Scientist: The target is RNA 2',3'-cyclic phosphodiesterase from Pseudomonas.

Target sequence: MTNDRLRLFFALPCPEPVTEALSAWCTANFPSGRPLHPADLHVTLAFLGNQPVESLPALTTLAAALPLPAFELELARTERWSDLLVLVTRQAPPALLEFQAELSNRLQAAGIAHEQRPYRPHLTLVRRLDETAAPASAPHVSWQVSEWGLYQSIERQPRYQRLAHWPAVSGRNSFSPD

Starting minibinder: QNILDFDVRDPEQFEKLVAYMKANNPKGYELIMGAYIKAPEGFDEEEDADESPDAAVRRVIRKLAAQ

Computed backbone of the complex, before any changes:
């Protein structure tokens, strides 16, 4: 056993065209900043913090039973949150908010500690933003959400290792058995 | 509006607080949002390692109210 705890979170990954567009935007607008590695770009669903490695089977079973709907996600506004530059939605999709609320409810019902703050979808673009950096015009990305995953934070780059993932389901192709 | 009156554990009161701060104290809003939306790379912030997001937000609110 390498460590009896893992720093875990659930998230929506970005498709490659989105990560390429965002990375190019960050390079053009923050050449000396600390942009996230393209493989680390994501929209968090739930922070689990440090969890026993023994929790992984319960977490993956819980997630496999929770169908993510397919929906369009648009990120088009930047905000500065402390030393972070983030992208946010103009209007969070109701399907995303409902899915996240159900995920949180199921984690709570399973006795799995997680952060229960009001959910605000965001994507962190740049960390350690210095005081003199001003946000440029926002990038604008949009994609059809097609999967979600369970990730581990590690102490190297890329920092987020995917441990498991599940596809989104359409309304007619739900995960329910026949 | 007294920012100490908001119960940050209540989603509706938290939304009212952040809306008030965004309109009236944009720097305070940035600090509250940074404390509340902790990045997965929190390894760099040792003093924040064991503090809950709610506790971090309350600490920031108390500092802002004292100014």
């Amino acid at each position: 056993m390498t460590n009896d705890r893992l720093r875990l979170f659930f998230a929506l990954p970005c498709p490659e065209p989105v990560t390429e567009a965002l990375s190019a935007w960050c390079t053009a607008n923050f050449p000396s900043g600390r942009p996230l590695h393209p493989a680390d770009l994501h929209v968090t669903l739930a922070f689990l913090g440090n969890q026993p490695v023994e929790s992984l089977p319960a977490l993956t079973t819980l997630a496999a039973a929770l169908p993510l709907p397919a929906f369009e996600l648009e990120l088009a506004r930047t905000e500065r949150w402390s030393d972070l530059l983030v992208l946010v939605t103009r209007q969070a999709p109701p399907a995303l908010l409902e899915f996240q609320a159900e995920l949180s409810n199921r984690l709570q019902a399973a006795g799995i500690a997680h952060e229960q703050r009001p959910y605000r979808p965001h994507l962190t673009l740049v960390r350690r933003l210095d005081e003199t950096a001003a946000p440029a015009s926002a990038p604008h990305v949009s994609w059809q959400v097609s999967e979600w995953g369970l990730y581990q934070s590690i102490e190297r780059q890329p920092r987020y290792q995917r441990l498991a993932h599940w596809p989104a389901v359409s309304g007619r192709n739900s995960f329910s058995p026949d | 509006q007294n920012i100490l009156d908001f119960d940050v554990r209540d989603p509706e009161q938290f939304e009212k607080l952040v809306a008030y701060m965004k309109a009236n104290n944009p720097k305070g809003y940035e600090l509250i949002m940074g404390a509340y939306i902790k990045a997965p790379e929190g390894f760099d912030e040792e003093e924040d390692a064991d503090e809950s997001p709610d506790a971090a937000v309350r600490r920031v609110i108390r500092k802002l109210a004292a100014q």

Colleague: The structures and binding changes we discuss are all computational predictions, not experimental observations.

Scientist: What does Val18→Leu do in the binder's first helix?

Colleague: Predicted affinity stays about the same. Valine only grazes the target's Arg120, while the longer leucine rests against it, but binder Glu30 loses its salt bridge to target Arg80. The starting design remains the best design so far.

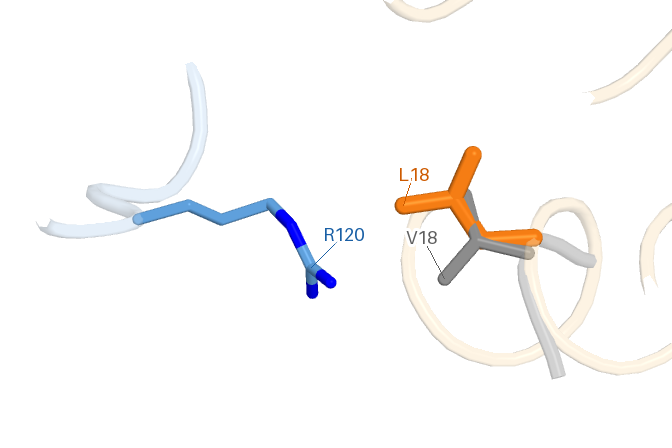
Val18→Leu beside target Arg120, with the old side chain gray, the new one orange and the target blue. In every panel, a dashed line is a polar contact in that particular model; the text goes by what most predictions agree on, which may be fewer bonds.

Scientist: What about Pro11→Met + Pro53→Tyr?

Colleague: Predicted binding is weaker, so both prolines stay. Binder Pro11, in the first helix, lies against target Pro118, and binder Pro53, in the third, against target Glu115. The variant cannot be placed reliably on the target, and neither edit can be singled out.

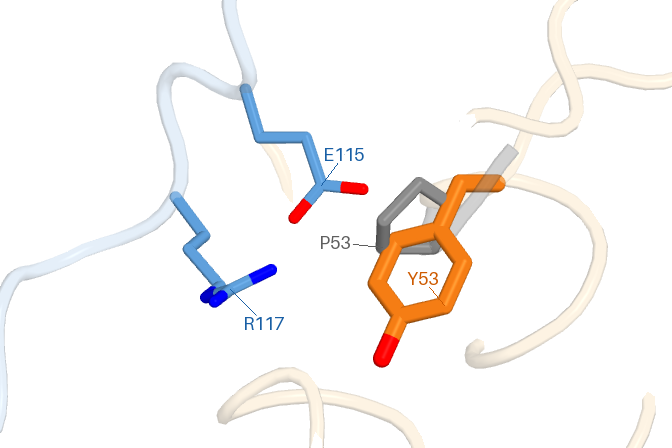
Pro53→Tyr with target Glu115 and Arg117.

Scientist: And Lys22→Asn + Tyr36→Gln?

Colleague: Predicted affinity falls. Binder Lys22 forms a salt bridge with target Glu79, though it also sits near the target's positive Arg77. Tyr36, in the binder's second helix, leans on target Arg117 and makes a backbone hydrogen bond with it. The variant's position is too uncertain to say what replaces these contacts.

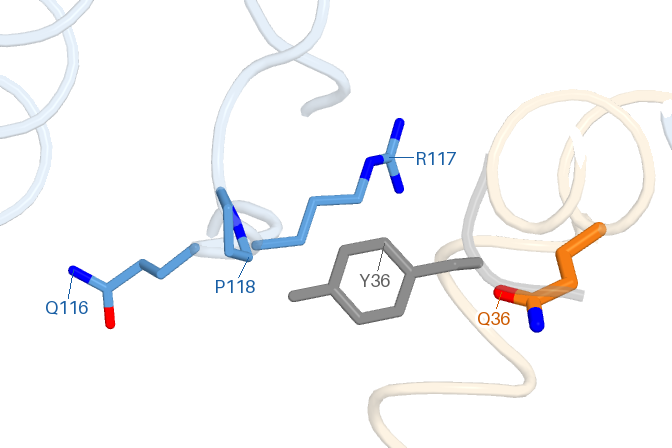
Tyr36→Gln with target Gln116, Arg117 and Pro118.

Scientist: How does Tyr29→His + Phe43→Asn fare?

Colleague: Predicted binding is essentially unchanged, and the pair is not kept. Binder Tyr29 touches and hydrogen-bonds to target Glu79, whereas histidine only brushes target Glu79 and Trp81. In the binder's loop, Phe43 skims target Arg159, and asparagine is similarly peripheral. Neither original ring seems essential here.

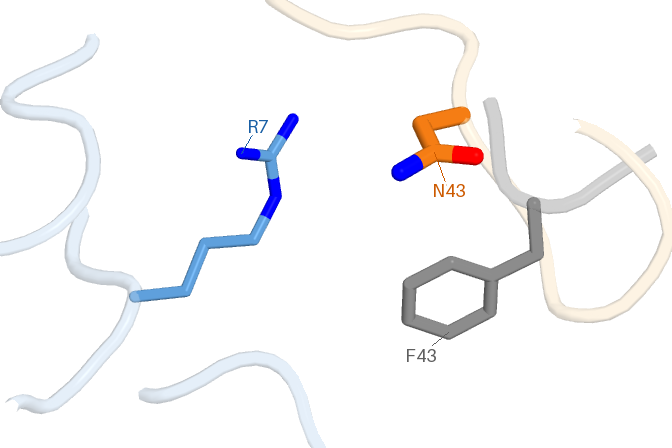
Phe43→Asn with target Arg7.

Scientist: What happens with Tyr36→Gln alone?

Colleague: It is predicted to weaken binding, so it could account for the loss seen together with Lys22→Asn. There is no dependable geometry for the glutamine. My inference is that tyrosine's broad ring gives target Arg117 a surface that a flexible amide cannot supply.

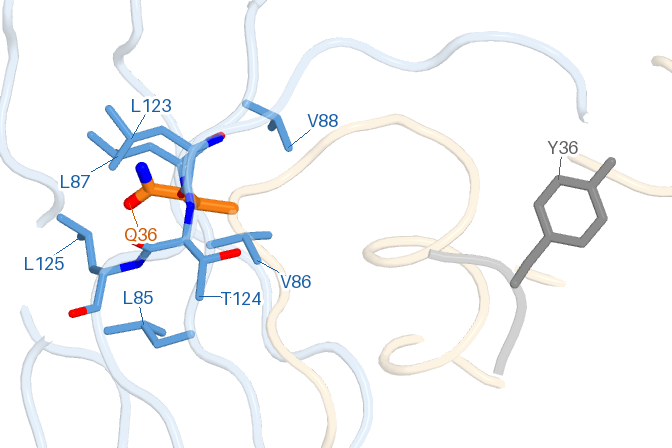
Tyr36→Gln with target residues including Leu85, Leu87 and Thr124.

Scientist: What about Leu31→Arg + Ile37→Pro, both in the second helix?

Colleague: Predicted affinity falls. Binder Leu31 hardly reaches target Ser82, but binder Ile37 nestles against target Trp81 and His122. Proline lacks the backbone amide hydrogen that a helix uses, so it may distort this segment. That is conjecture, since the edits come together and the variant's placement is unresolved.

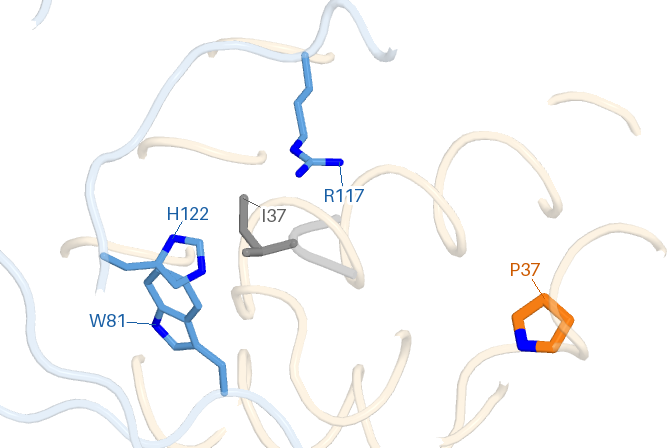
Ile37→Pro with target Trp81, Arg117 and His122.

Scientist: What does Phe43→Trp do in the loop?

Colleague: Predicted affinity holds level. The larger ring reaches target Arg7, Ser153, Ile154 and Glu155, where phenylalanine only skims target Arg159. Meanwhile, the salt bridge from binder Glu30 to target Arg80 disappears. The extra contact brings no net benefit, so phenylalanine stays.

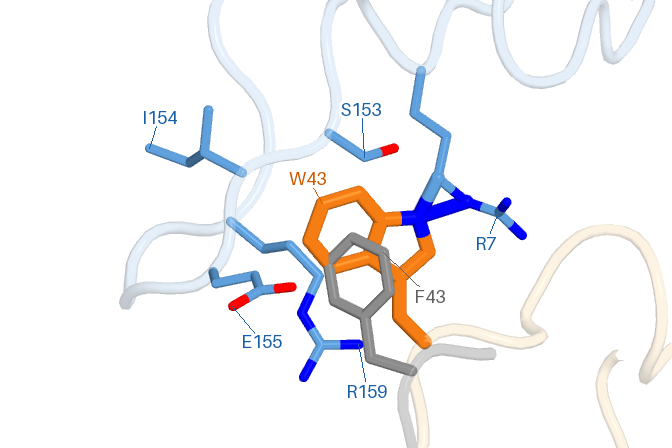
Phe43→Trp with target Arg7, Ser153, Ile154, Glu155 and Arg159.

Scientist: And Gly34→Asp?

Colleague: Predicted binding is weaker. Gly34, in the binder's second helix, lightly touches target Trp81 and Ser82. Having no side chain may let the helix approach closely, leaving little room for a charged aspartate, though there is no trustworthy structure of the variant to confirm this.

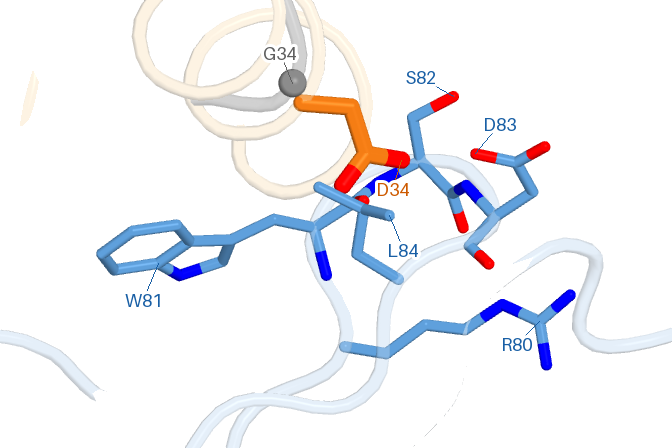
Gly34→Asp with target Arg80 through Leu84.

Scientist: How about Tyr36→Gln + Asp44→Asn?

Colleague: This pair is predicted to weaken binding, and its bound arrangement is uncertain. It removes both the ring against target Arg117 and the loop charge that pairs with target Arg127 and Arg128. Because Tyr36→Gln is unfavorable alone, we cannot tell what neutralizing binder Asp44 does.

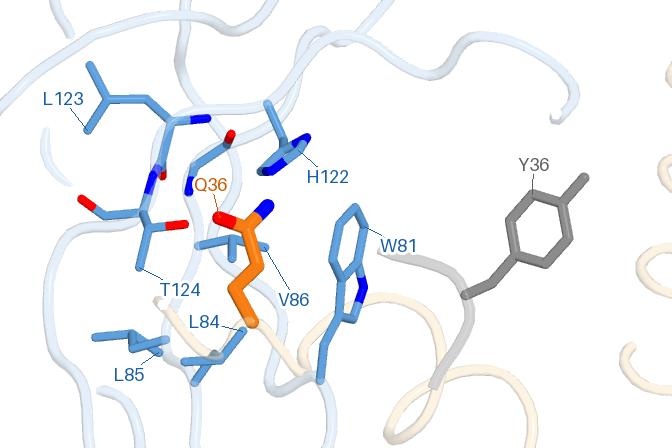
Tyr36→Gln with target residues including Trp81, Leu84 and His122.

Scientist: What comes of Pro40→Glu?

Colleague: Predicted affinity rises, making this the best design so far. Like proline, glutamate lies against target Phe47 and makes a backbone hydrogen bond to target Arg7, although its charge now sits near the target's negative Glu115. Elsewhere, binder Phe14 shifts from target Pro118 to Arg117, binder Glu41 gains a backbone hydrogen bond to target Tyr160, and binder Phe43 reaches target Leu36. Removing proline from the second helix may let the interface settle differently.

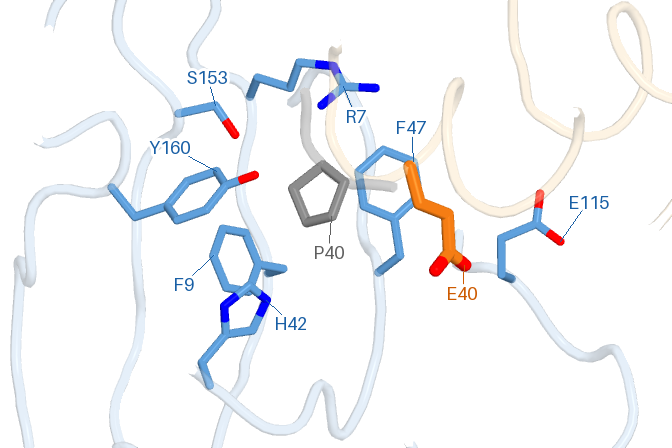
Pro40→Glu with target residues including Arg7, Phe47, Glu115 and Tyr160.

Scientist: With Glu40 carried forward, what does Phe43→Tyr + Glu46→Gln do?

Colleague: There is little change in predicted binding, and neither edit is kept. Tyrosine covers the same target residues as phenylalanine now does: Leu36, Leu84, Thr124 and Arg127. Glutamine gives up binder Glu46's salt bridge to target Arg128, so that bridge appears dispensable in this combination.

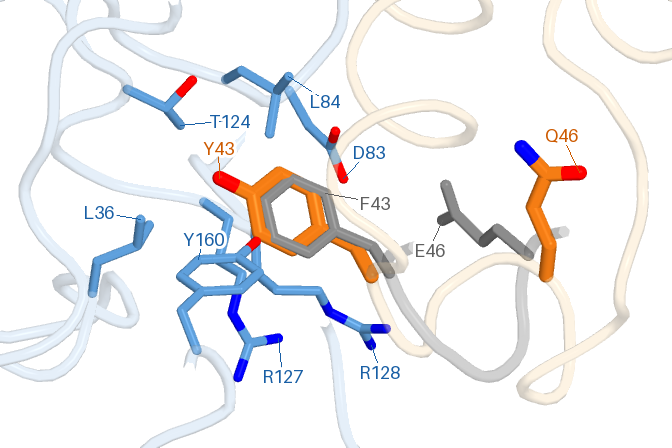
Phe43→Tyr + Glu46→Gln with target residues including Leu36, Leu84, Arg127 and Arg128.

Scientist: And Glu41→Phe, in the second helix?

Colleague: Predicted affinity is about the same, so glutamate stays. Hydrogen bonding to target Tyr160 gives way to ring contacts with target Leu84 and Thr124, while binder Phe43 loses touch with target Leu36 and Thr124. The rings may compete for one patch, with gains and losses roughly cancelling.

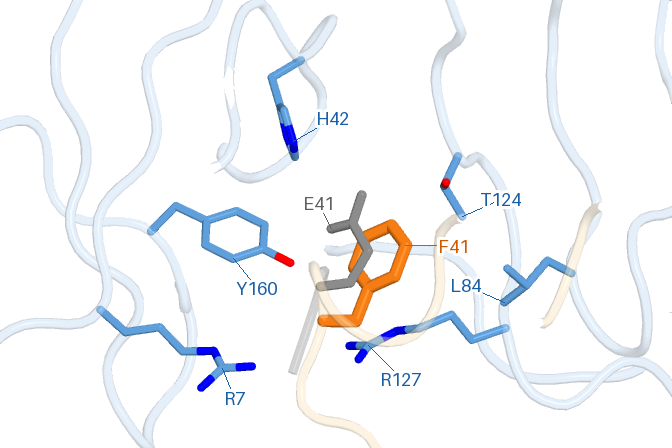
Glu41→Phe with target residues including Leu84, Thr124 and Tyr160.

Scientist: What about Pro11→Trp + Glu46→Trp?

Colleague: Predicted affinity falls. Beforehand, binder Pro11 just brushes target Gln116 and Pro118, and binder Glu46 pairs with target Arg128. The bulky rings may be hard to accommodate, but neither can be located with confidence, and their effects cannot be separated.

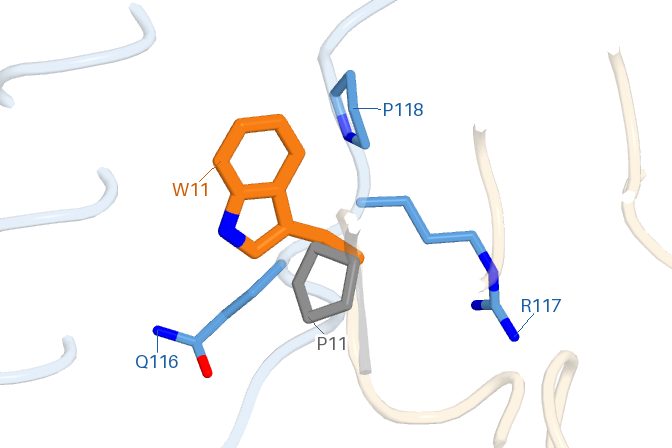
Pro11→Trp with target Gln116, Arg117 and Pro118.

Scientist: How does Lys38→Asn + Phe43→Trp fare?

Colleague: Predicted binding is stronger, and this becomes the best design so far. Asparagine replaces lysine's salt bridge to target Asp83 with a hydrogen bond and stays against target Leu84. Tryptophan leaves phenylalanine's patch for target Arg159, whose flat charged group can suit an aromatic ring. Binder Glu41 also gains a hydrogen bond to target His122. Phe43→Trp alone is neutral in the starting design, but that lacks Glu40, so the credit belongs to the pair.

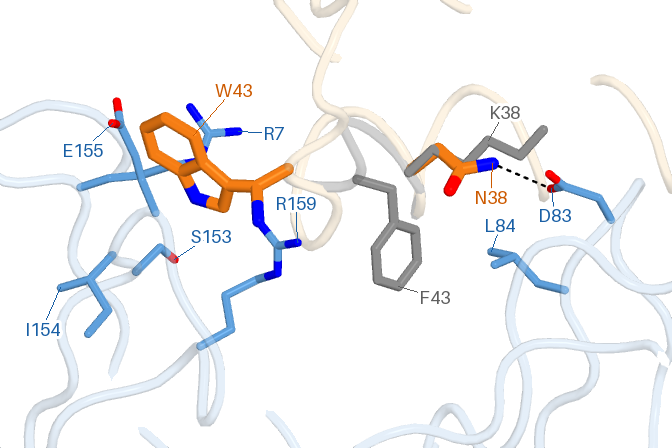
Lys38→Asn + Phe43→Trp with target residues including Arg7, Asp83, Leu84 and Arg159.

Scientist: Building on that, what does Val18→Leu + Asp54→Leu do?

Colleague: Predicted affinity rises sharply, and both edits join the best design so far. Binder Leu18 settles against target Pro118, where valine only grazes target Arg120. In the third helix, binder Asp54's salt bridge to target Arg117 is gone, and Leu54 lies against target Glu115 with a backbone hydrogen bond to it. Binder Glu40 now pairs with target Arg117, and binder Met33 reaches target Arg120. The pair plausibly adds nonpolar contact while leaving Arg117 an acidic partner, though neither edit is isolated in this background.

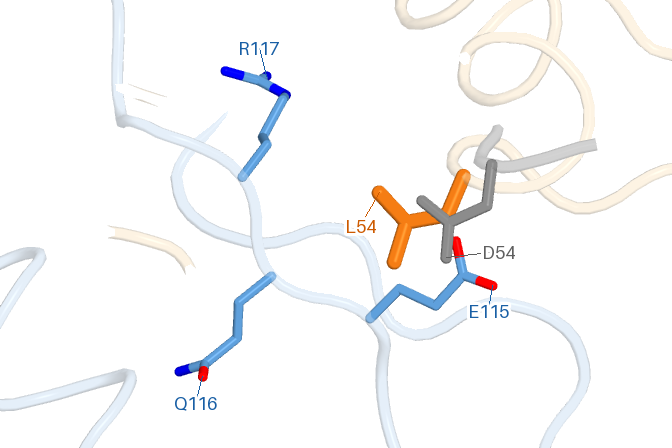
Asp54→Leu with target Glu115, Gln116 and Arg117.

Scientist: What about Lys16→Arg + Ile37→Gln?

Colleague: The pair is predicted to weaken binding and is dropped. Binder position 16 makes no lasting target contact with either side chain. Glutamine keeps isoleucine's contacts with target Trp81, Leu84 and His122, and adds hydrogen bonds to target Arg117, His122 and Thr124. Those may not repay the cost of stripping water from an amide in a largely nonpolar site. Binder Glu15 and Met33 also lose their hold on target Arg120.

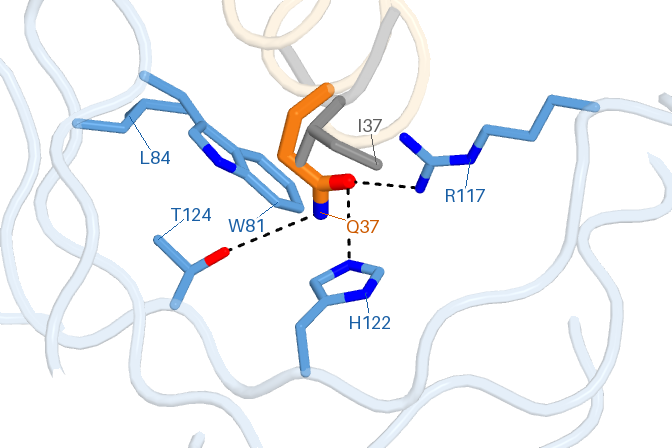
Ile37→Gln with target Trp81, Leu84, Arg117, His122 and Thr124.

Scientist: And Glu40→Tyr?

Colleague: Predicted affinity falls steeply, so glutamate stays. Tyrosine still meets target Phe47, and adds contact with target Glu115 and a backbone hydrogen bond to target Arg7, but it cannot form the salt bridge to target Arg117. Binder Ser52 also loses its hydrogen bond to target Glu115, and binder Pro53 leaves target Phe47. Both lost charge and added bulk probably matter.

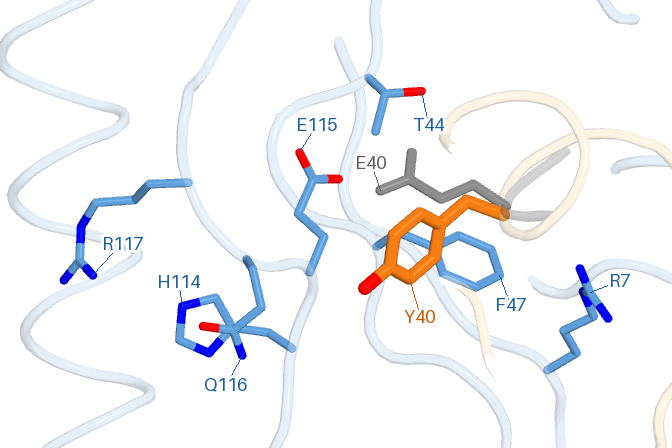
Glu40→Tyr with target residues including Arg7, Phe47, Glu115 and Arg117.

Scientist: What does Glu15→Asp + Asn38→Lys do?

Colleague: Predicted binding is weaker, and neither edit is kept. Aspartate still touches target Pro118 but loses glutamate's salt bridge to target Arg120, presumably because it is shorter. Binder Met33 parts from that arginine too. Lysine regains the salt bridge to target Asp83 and hydrogen-bonds to target Ser82. The losses at Arg120 offer an explanation, but either edit could be responsible.

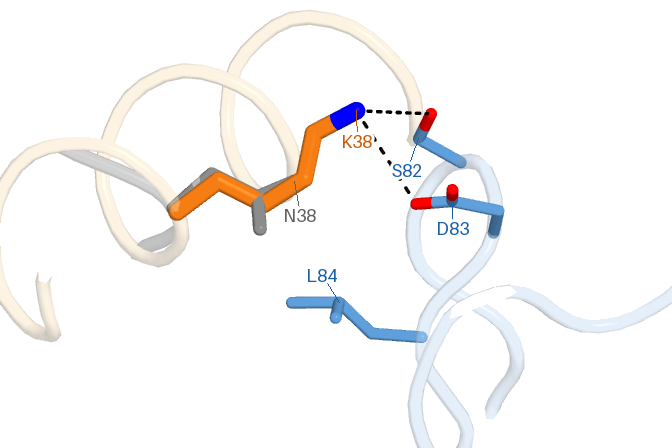
Asn38→Lys with target Ser82, Asp83 and Leu84.

Scientist: Which design is best overall?

Colleague: It carries Val18→Leu + Lys38→Asn + Pro40→Glu + Phe43→Trp + Asp54→Leu, and its predicted binding is much stronger than the starting design's, with a confidently modelled interface.

Final sequence: QNILDFDVRDPEQFEKLLAYMKANNPKGYELIMGAYINAEEGWDEEEDADESPLAAVRRVIRKLAAQ

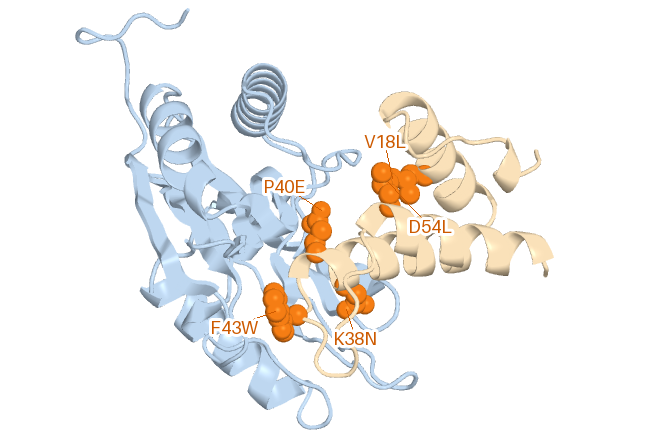
The whole final complex, with the target pale blue, the binder pale orange and the side chains that differ from the start as orange spheres.

Scientist: So what does this target want from a binder?

Colleague: The predictions favor an interface centered on the binder's second helix. It offers aromatic Tyr36 to target Arg117, nonpolar Met33 and Ile37 to the patch around target Trp81, and acidic Glu40 to target Arg117 while resting on target Phe47. Binder Asn38 hydrogen-bonds to target Asp83, and binder Glu41 to target His122, Thr124 and Tyr160, although phenylalanine is tolerated at 41 in an earlier design.

On the flanking helices, they favor nonpolar binder Phe14 and Leu18 against target Pro118, the long acidic Glu15 reaching target Arg120, and Leu54 beside target Glu115. The support for binder Leu18 with Leu54, and for Asn38 with Trp43, applies to each pair together. The binder's loop seems more forgiving: position 43 accepts several side chains, with tryptophan finally lying on target Arg7, while nearby glutamates pair with target Arg128 and Arg159.

The predictions argue against glutamine at binder position 36, aspartate at 34 and especially tyrosine at 40. With less certainty, because the edits come in pairs, they also discourage proline or glutamine at 37, a shorter acid at 15, and large replacements for the prolines at 11 and 53. Overall, they favor keeping the nonpolar center intact and giving target Arg117 and Arg120 acidic partners over simply adding contacts.